Sequence changes in a minibinder against acylphosphatase

The target is acylphosphatase from Pseudomonadota.

Target sequence: MSRVTLHLVIHGRVQGVFFRESMRQQAVQLNIHGWTQNRDDGTVEAVIQGSAESVSKLLEWAQHGPPLAKVTRIDQDAASGDWLTFEIRPSSA

Starting binder: MSGIERVLEKVEEWARELEGKSLREKREIARRKLAEAFGPDLARLAEEVRRRGEEALRRYKGNPGVAAVLAILFDVVLDHPAFREEVERRR

Computed backbone of the complex, before any changes:
């Protein structure tokens, strides 16, 4: 099985727009594992792991995000690790 | 009545209080309002938001001001410490 793992940093108006939960719902549909988190710099960070096809579809969705979002840039890099679920990591308090 | 419906009853009042504030300030106020209104029920509200939050936001497509406030409230609920502690405990 060929798994792809990407680390993403999503820029724009992306916090406070239900991005993390919307991404989780997309990931569940696509059988993608990993996590997503709001960062203190205003971005949304994620790791997405799955088949090349599923990862490509999730990345395509992330270019737009949920309806209230305005994505301006996504930085992506290859990553590694193993995840059994897709989870929302809480923002640091 | 569901937790999301309880939020909807408050959202117009809370939107007025949030008007003109930064996103950080809106989160701080939302956190306090949600804690006062729900207290120990916040973990259950978080589970409801995960199941029905997107549907609730879609119902308000025609009222983008309310939808924006709801999205912030839901985002804050998902960050609440009681929800985080419950998730860690369920392992």
């Amino acid at each position: 099985m060929s798994r792809v793992t990407l680390h993403l940093v999503i820029h724009g108006r992306v916090q406070g727009v239900f991005f993390r939960e919307s991404m989780r719902q997309q990931a569940v549909q696509l059988n993608i594992h990993g996590w997503t988190q709001n960062r203190d710099d205003g971005t949304v960070e994620a790791v997405i792991q799955g088949s090349a096809e599923s990862v490509s579809k999730l990345l395509e969705w992330a270019q737009h995000g949920p309806p209230l979002a305005k994505v301006t840039r996504i930085d992506q890099d290859a990553a590694s690790g193993d995840w059994l679920t897709f989870e929302i990591r809480p923002s640091s308090a | 009545m569901s937790g999301i419906e309880r939020v909807l009853e408050k959202v117009e009042e809370w939107a007025r209080e949030l008007e003109g504030k930064s996103l950080r300030e809106k989160r701080e106020i939302a956190r306090r309002k949600l804690a006062e209104a729900f207290g120990p029920d916040l973990a259950r509200l978080a589970e409801e938001v995960r199941r029905r939050g997107e549907e609730a936001l879609r119902r308000y497509k025609g009222n983008p001001g309310v939808a924006a406030v709801l999205a912030i409230l839901f985002d804050v609920v998902l960050d609440h410490p009681a929800f985080r502690e419950e998730v860690e405990r369920r392992r």

All structures and binding outcomes here are computed predictions, with no measurements behind them.

1. The mutation p.Asp79Leu removes a binder carboxylate that pairs with target Arg20 and hydrogen-bonds to target Ser91. Versus the starting design, this variant is predicted to bind far worse. Leu79 settles against target Ile88 and the binder shifts position. A hydrophobic contact is apparently a poor trade for those polar bonds, so Asp79 stays.

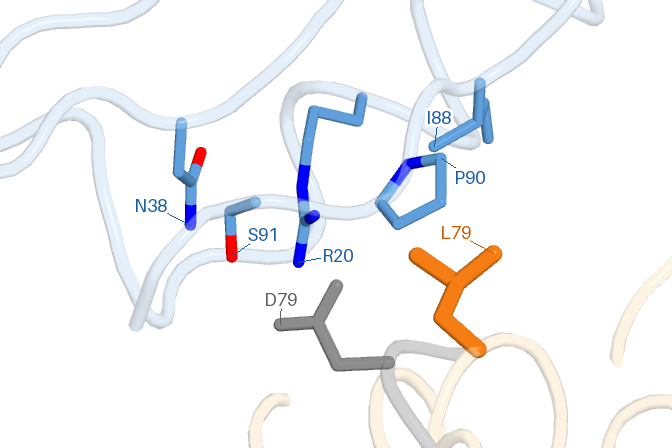
Binder p.Asp79Leu, with the old side chain gray, the new one orange, and target residues including Arg20, Ile88 and Ser91 blue. The close-ups each come from a single predicted structure, whose polar contacts are dashed; only those that persist from model to model count as bonds in the text.

2. In binder helix 4, p.Ala68Val changes a residue that grazes target Gly16 and Leu68, while p.Ile72Ser changes one that rests on Gly16. Under this pair, predicted affinity falls sharply, and no reliable complex emerges. Serine may be too small and polar to cover the exposed glycine, though the two effects cannot be separated.

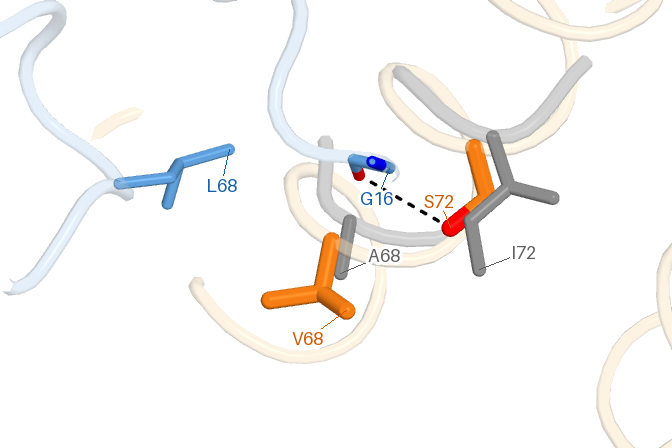
Binder p.Ala68Val and p.Ile72Ser beside target Gly16 and Leu68.

3. Next come p.Arg50Gln and p.Asp75Asn. Binder Arg50 lies against target Glu21, near the like charge of Arg24; binder Asp75 touches target Gly16, Arg20 and Asn38, forming a salt bridge with the arginine. Relative to the starting design, the pair seems to strongly disfavor complex formation in the model. No convincing binding mode remains, perhaps because asparagine keeps aspartate's shape without its charge, although Gln50 may contribute.

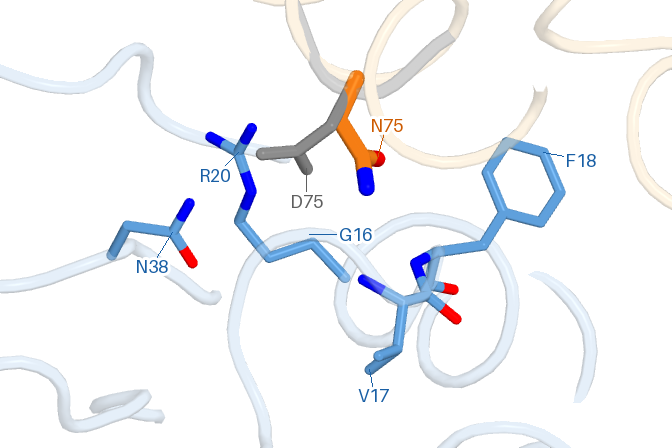
Binder p.Asp75Asn, superimposed on the earlier design's pose, with target Gly16, Phe18, Arg20 and Asn38.

4. With p.Ile4Phe, an aromatic ring enters binder helix 1 at a site with no lasting target contact. The prediction here is better binding, and this becomes the best design so far. Phe4 also stays off the target. Elsewhere, binder Leu78 meets target Glu21, and binder Asp75 trades its Gly16 packing and Arg20 bonds for a hydrogen bond to the target's Gly16 backbone. Any benefit is presumably indirect, perhaps through how the helices settle.

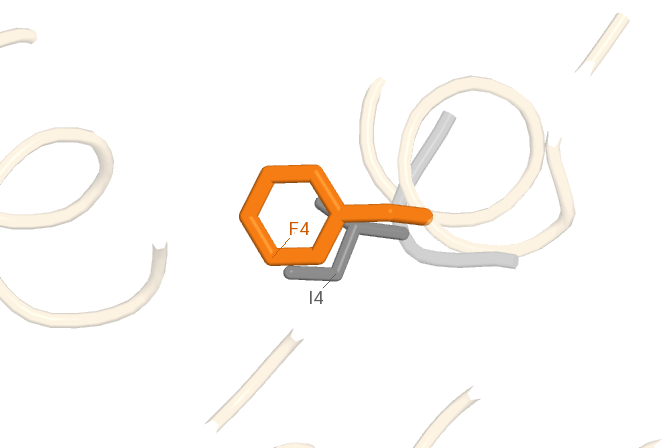
Binder p.Ile4Phe, with no target residue near enough to draw.

5. The mutations p.Ile72Leu and p.Phe74Val alter binder residues that sit on target Gly16 and Phe18, respectively. If both are applied, binding is expected to drop steeply. Leu72 only skims Gly16, and although Val74 still reaches Phe18, binder Val49 no longer does. Packing on target Gln15 is lost too, and gains elsewhere do not compensate. Shape seems to matter here, beyond hydrophobicity alone.

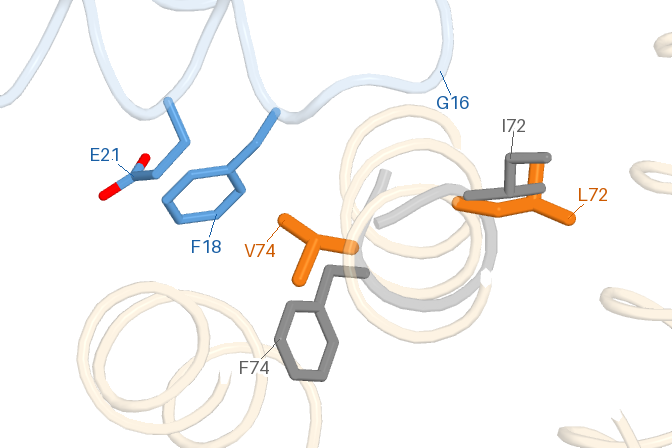
Binder p.Phe74Val and p.Ile72Leu with target Gly16, Phe18 and Glu21.

6. In binder helix 2, p.Leu23Gln puts an amide in place of a leucine that leans on target Gln15. Versus the best design so far, it is predicted to bind much worse. Gln23 hardly reaches target Gln15 or Gly16, and binder Arg27 also stops packing against Gln15. That glutamine, though polar, probably prefers a nonpolar surface along its methylene groups.

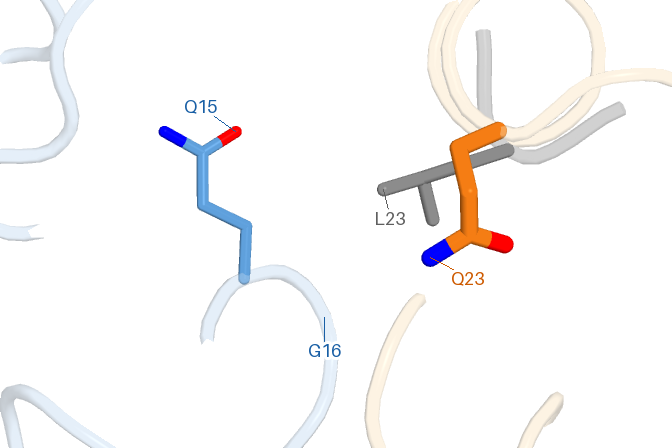
Binder p.Leu23Gln near target Gln15 and Gly16.

7. The mutation p.Glu54Val replaces a glutamate in binder helix 3 that just brushes target Phe18 and Gln25. Under this change, computed affinity goes down. Yet binder Val54 and Leu78 both gain packing on Phe18, so the contacts do not explain the loss. Valine's modest helix propensity is one possible cause.

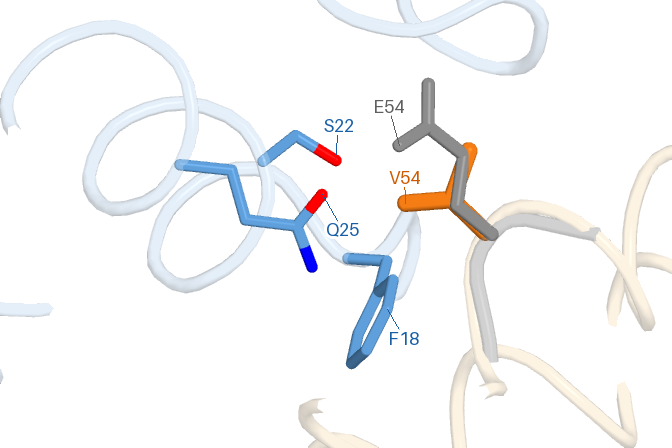
Binder p.Glu54Val with target Phe18, Ser22 and Gln25.

8. This variant combines p.Lys10Arg, away from the interface, with p.Arg27Gln, where the binder's arginine lies against target Gln15 and hydrogen-bonds to it. Relative to the best design so far, the pair is predicted to favor complex formation, and both are carried forward with Phe4. Neither new residue holds a target contact, but binder Asp75 gains a hydrogen bond to the backbone of target Phe18. The Arg27 contacts look dispensable, though which mutation helps is unresolved.

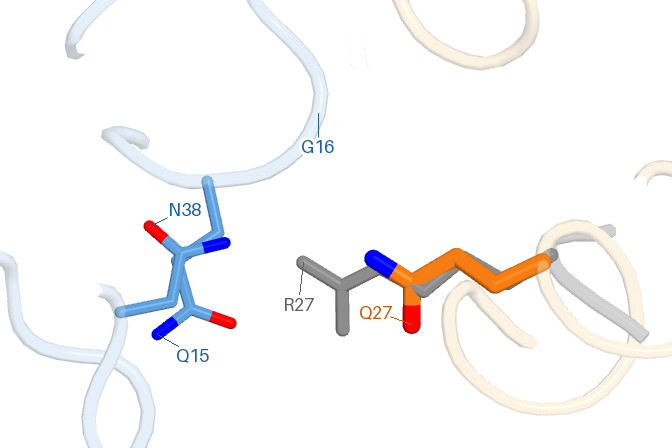
Binder p.Arg27Gln with target Gln15, Gly16 and Asn38.

9. Here p.Ala68Thr accompanies p.Asp75Ile. Binder Ala68 lightly touches target Gly16 and Leu68, while binder Asp75 now bonds to the backbone of target Gly16 and Phe18 and again pairs with Arg20. The upshot is far weaker predicted binding, with no dependable placement of the binder. An isoleucine side chain can make none of those polar bonds, so it is the likelier culprit.

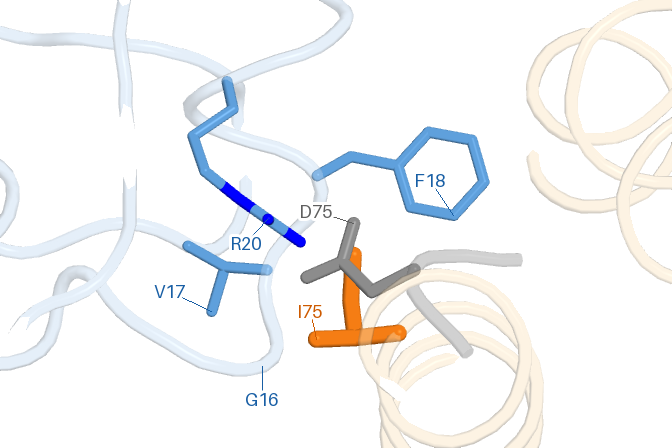
Binder p.Asp75Ile with target Gly16, Val17, Phe18 and Arg20.

10. Two binder alanines grow through p.Ala71Tyr and p.Ala82Val; the first sits against target Val17, and the second has no stable partner on the target. If both are made, modelled binding falls a long way, and no trustworthy complex is found. There is plausibly too little room for tyrosine against Val17, although Val82 is not tested separately.

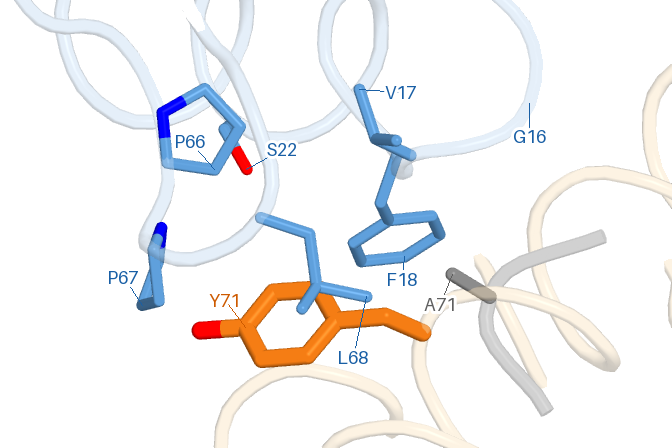
Binder p.Ala71Tyr among target residues including Val17, Phe18, Pro67 and Leu68.

11. The pair p.Gly53Val and p.Arg84Tyr replaces a binder glycine at the edge of target Phe18 and an arginine that hydrogen-bonds to the backbone of target Ile88. Versus the best design so far, predicted binding is far worse. Val53 presses on Phe18, and Tyr84 lies along target Ile88, Arg89 and Pro90, bonding to the Arg89 backbone. However, binder Val49 loses Phe18, and binder Arg50 loses its hold on target Arg24 and Gln25. The added bulk may push helix 3 out of place.

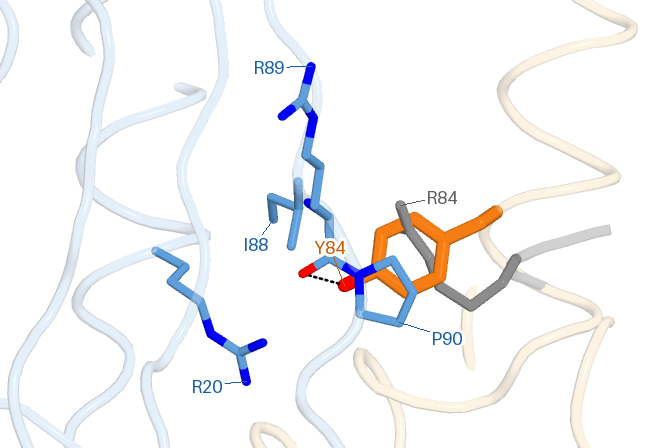
Binder p.Arg84Tyr with target Arg20, Ile88, Arg89 and Pro90.

12. With p.Leu23Asn and p.Asp79Gln, amides replace the binder leucine on target Gln15 and the aspartate that engages target Arg20 and Ser91. Under these mutations, predicted affinity drops heavily, and the binder finds no well-defined position. Both sites have already proved sensitive to single changes, so lost packing and lost charge may each contribute.

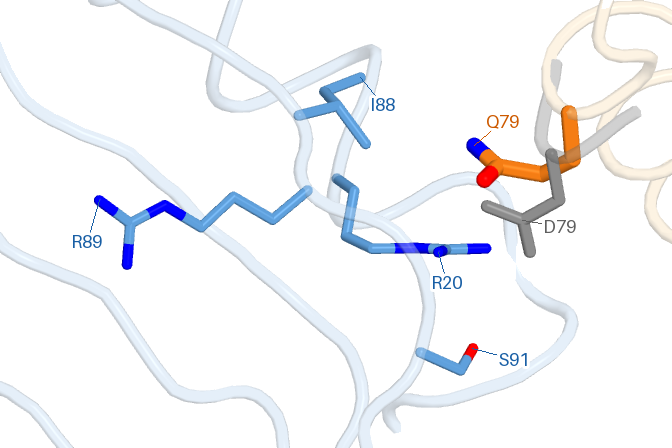
Binder p.Asp79Gln with target Arg20, Ile88, Arg89 and Ser91.

13. Now p.Asp79Gln, at that same site facing target Arg20 and Ser91, joins p.Arg24Trp, where the binder's arginine only grazes target Asp40. Relative to the best design so far, the pair seems to strongly disfavor the modelled complex. Trp24 makes no persistent contact, and Gln79 rests on Arg20 without the salt bridge or the Ser91 hydrogen bond. This again suggests that binder position 79 needs a negative charge.

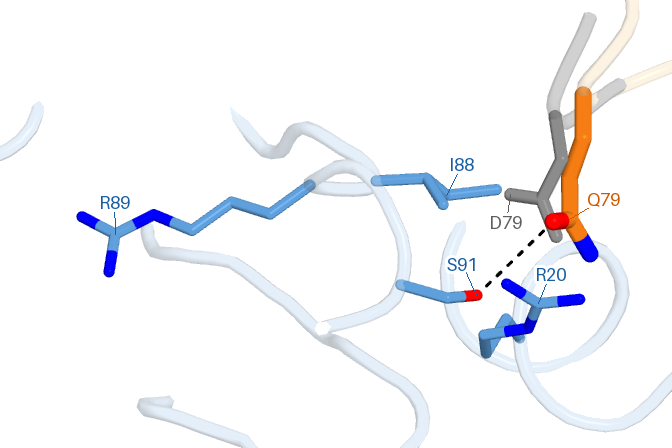
Target Arg20, Ile88, Arg89 and Ser91 around binder p.Asp79Gln.

14. The mutations p.Leu57Ser and p.Ala71Leu change binder residues touching target Phe18 and Val17, respectively. For this variant, the prediction is much weaker binding. Ser57 lets go of the target, while Leu71 spreads over target Val17, Phe18 and Leu68, and binder Ala67 loses Leu68. The larger residue may act as a wedge, or simply fail to make up for the missing Leu57.

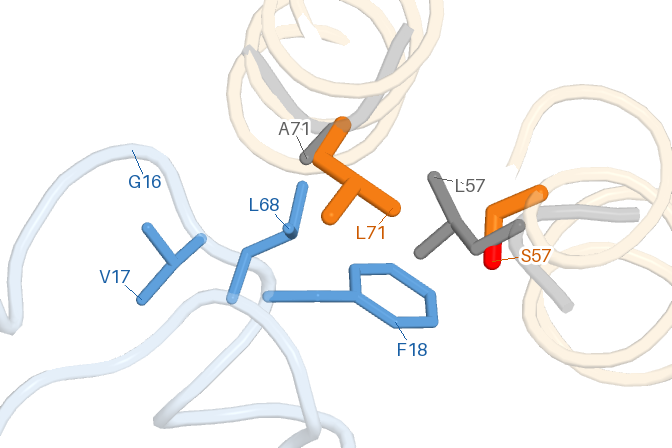
Binder p.Ala71Leu and p.Leu57Ser with target Gly16, Val17, Phe18 and Leu68.

15. In binder helix 5, p.Ala82Lys adds a positive charge at a position with no regular target contact. If it is applied, binding is expected to go down, so Ala82 stays. Lys82 does not engage the target either, and the contacts offer no explanation.

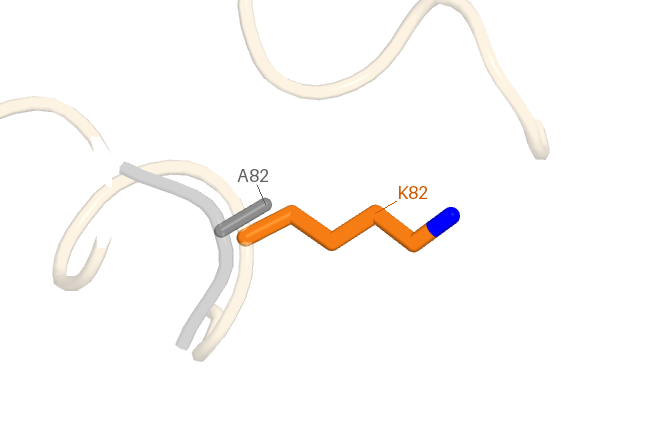
Binder p.Ala82Lys, with no target residue close enough to show.

16. This variant pairs p.Ala68Tyr, at the binder alanine that skims target Gly16 and Leu68, with p.Asp79Glu, at the aspartate bonded to target Arg20 and Ser91. Versus the best design so far, it is predicted to bind better, and both mutations are kept. Tyr68 lies against target Arg13, Val17 and Leu68 and hydrogen-bonds to the Leu68 backbone. Glu79 preserves the salt bridge and the Ser91 bond while adding packing on Arg20. The gain probably comes from covering more surface while keeping the charge, though neither mutation can be credited alone.

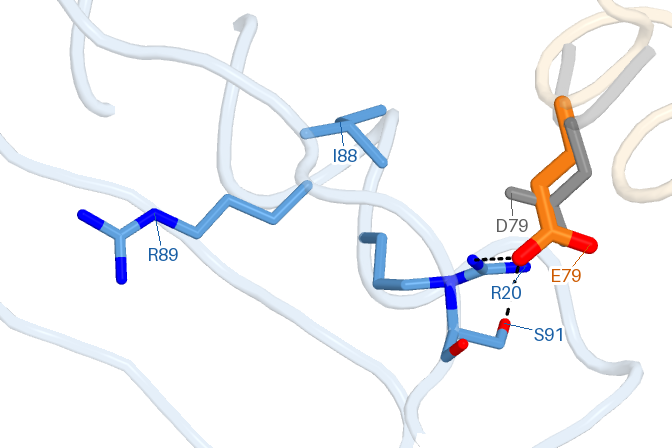
Binder p.Asp79Glu with target Arg20, Ile88, Arg89 and Ser91.

The best design overall carries p.Ile4Phe, p.Lys10Arg, p.Arg27Gln, p.Ala68Tyr and p.Asp79Glu. It is predicted to bind far better than the starting binder, with a confidently modelled interface.

Final binder: MSGFERVLERVEEWARELEGKSLREKQEIARRKLAEAFGPDLARLAEEVRRRGEEALRRYKGNPGVAYVLAILFDVVLEHPAFREEVERRR

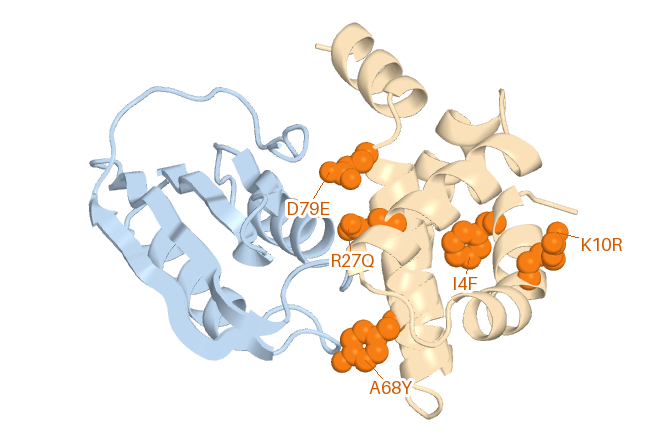
The final complex, with the target pale blue, the binder pale orange, and side chains that differ from the start as orange spheres.

The predictions favor a binder that holds the target's Gln15 to Phe18 loop and presents acidic side chains to target Arg20. Binder helix 4 does much of this work: Asp75 bonds to the loop backbone, and both it and a carboxylate at position 79 pair with the arginine. Around them, the models prefer closely fitted nonpolar groups, with binder Val49, Leu57 and Phe74 on target Phe18, binder Leu23 on target Gln15, binder Ile72 on target Gly16, and the binder's small Ala71 on target Val17. Binder position 68 has room for tyrosine, at least alongside Glu79.

The changes to avoid in the binder appear to be neutralizing positions 75 or 79, making 23, 57 or 72 polar, and enlarging 53 or 71, although much of that evidence comes from paired mutations. Extra hydrophobic contact alone does not reliably improve predicted binding, especially when existing packing or salt bridges are lost in exchange.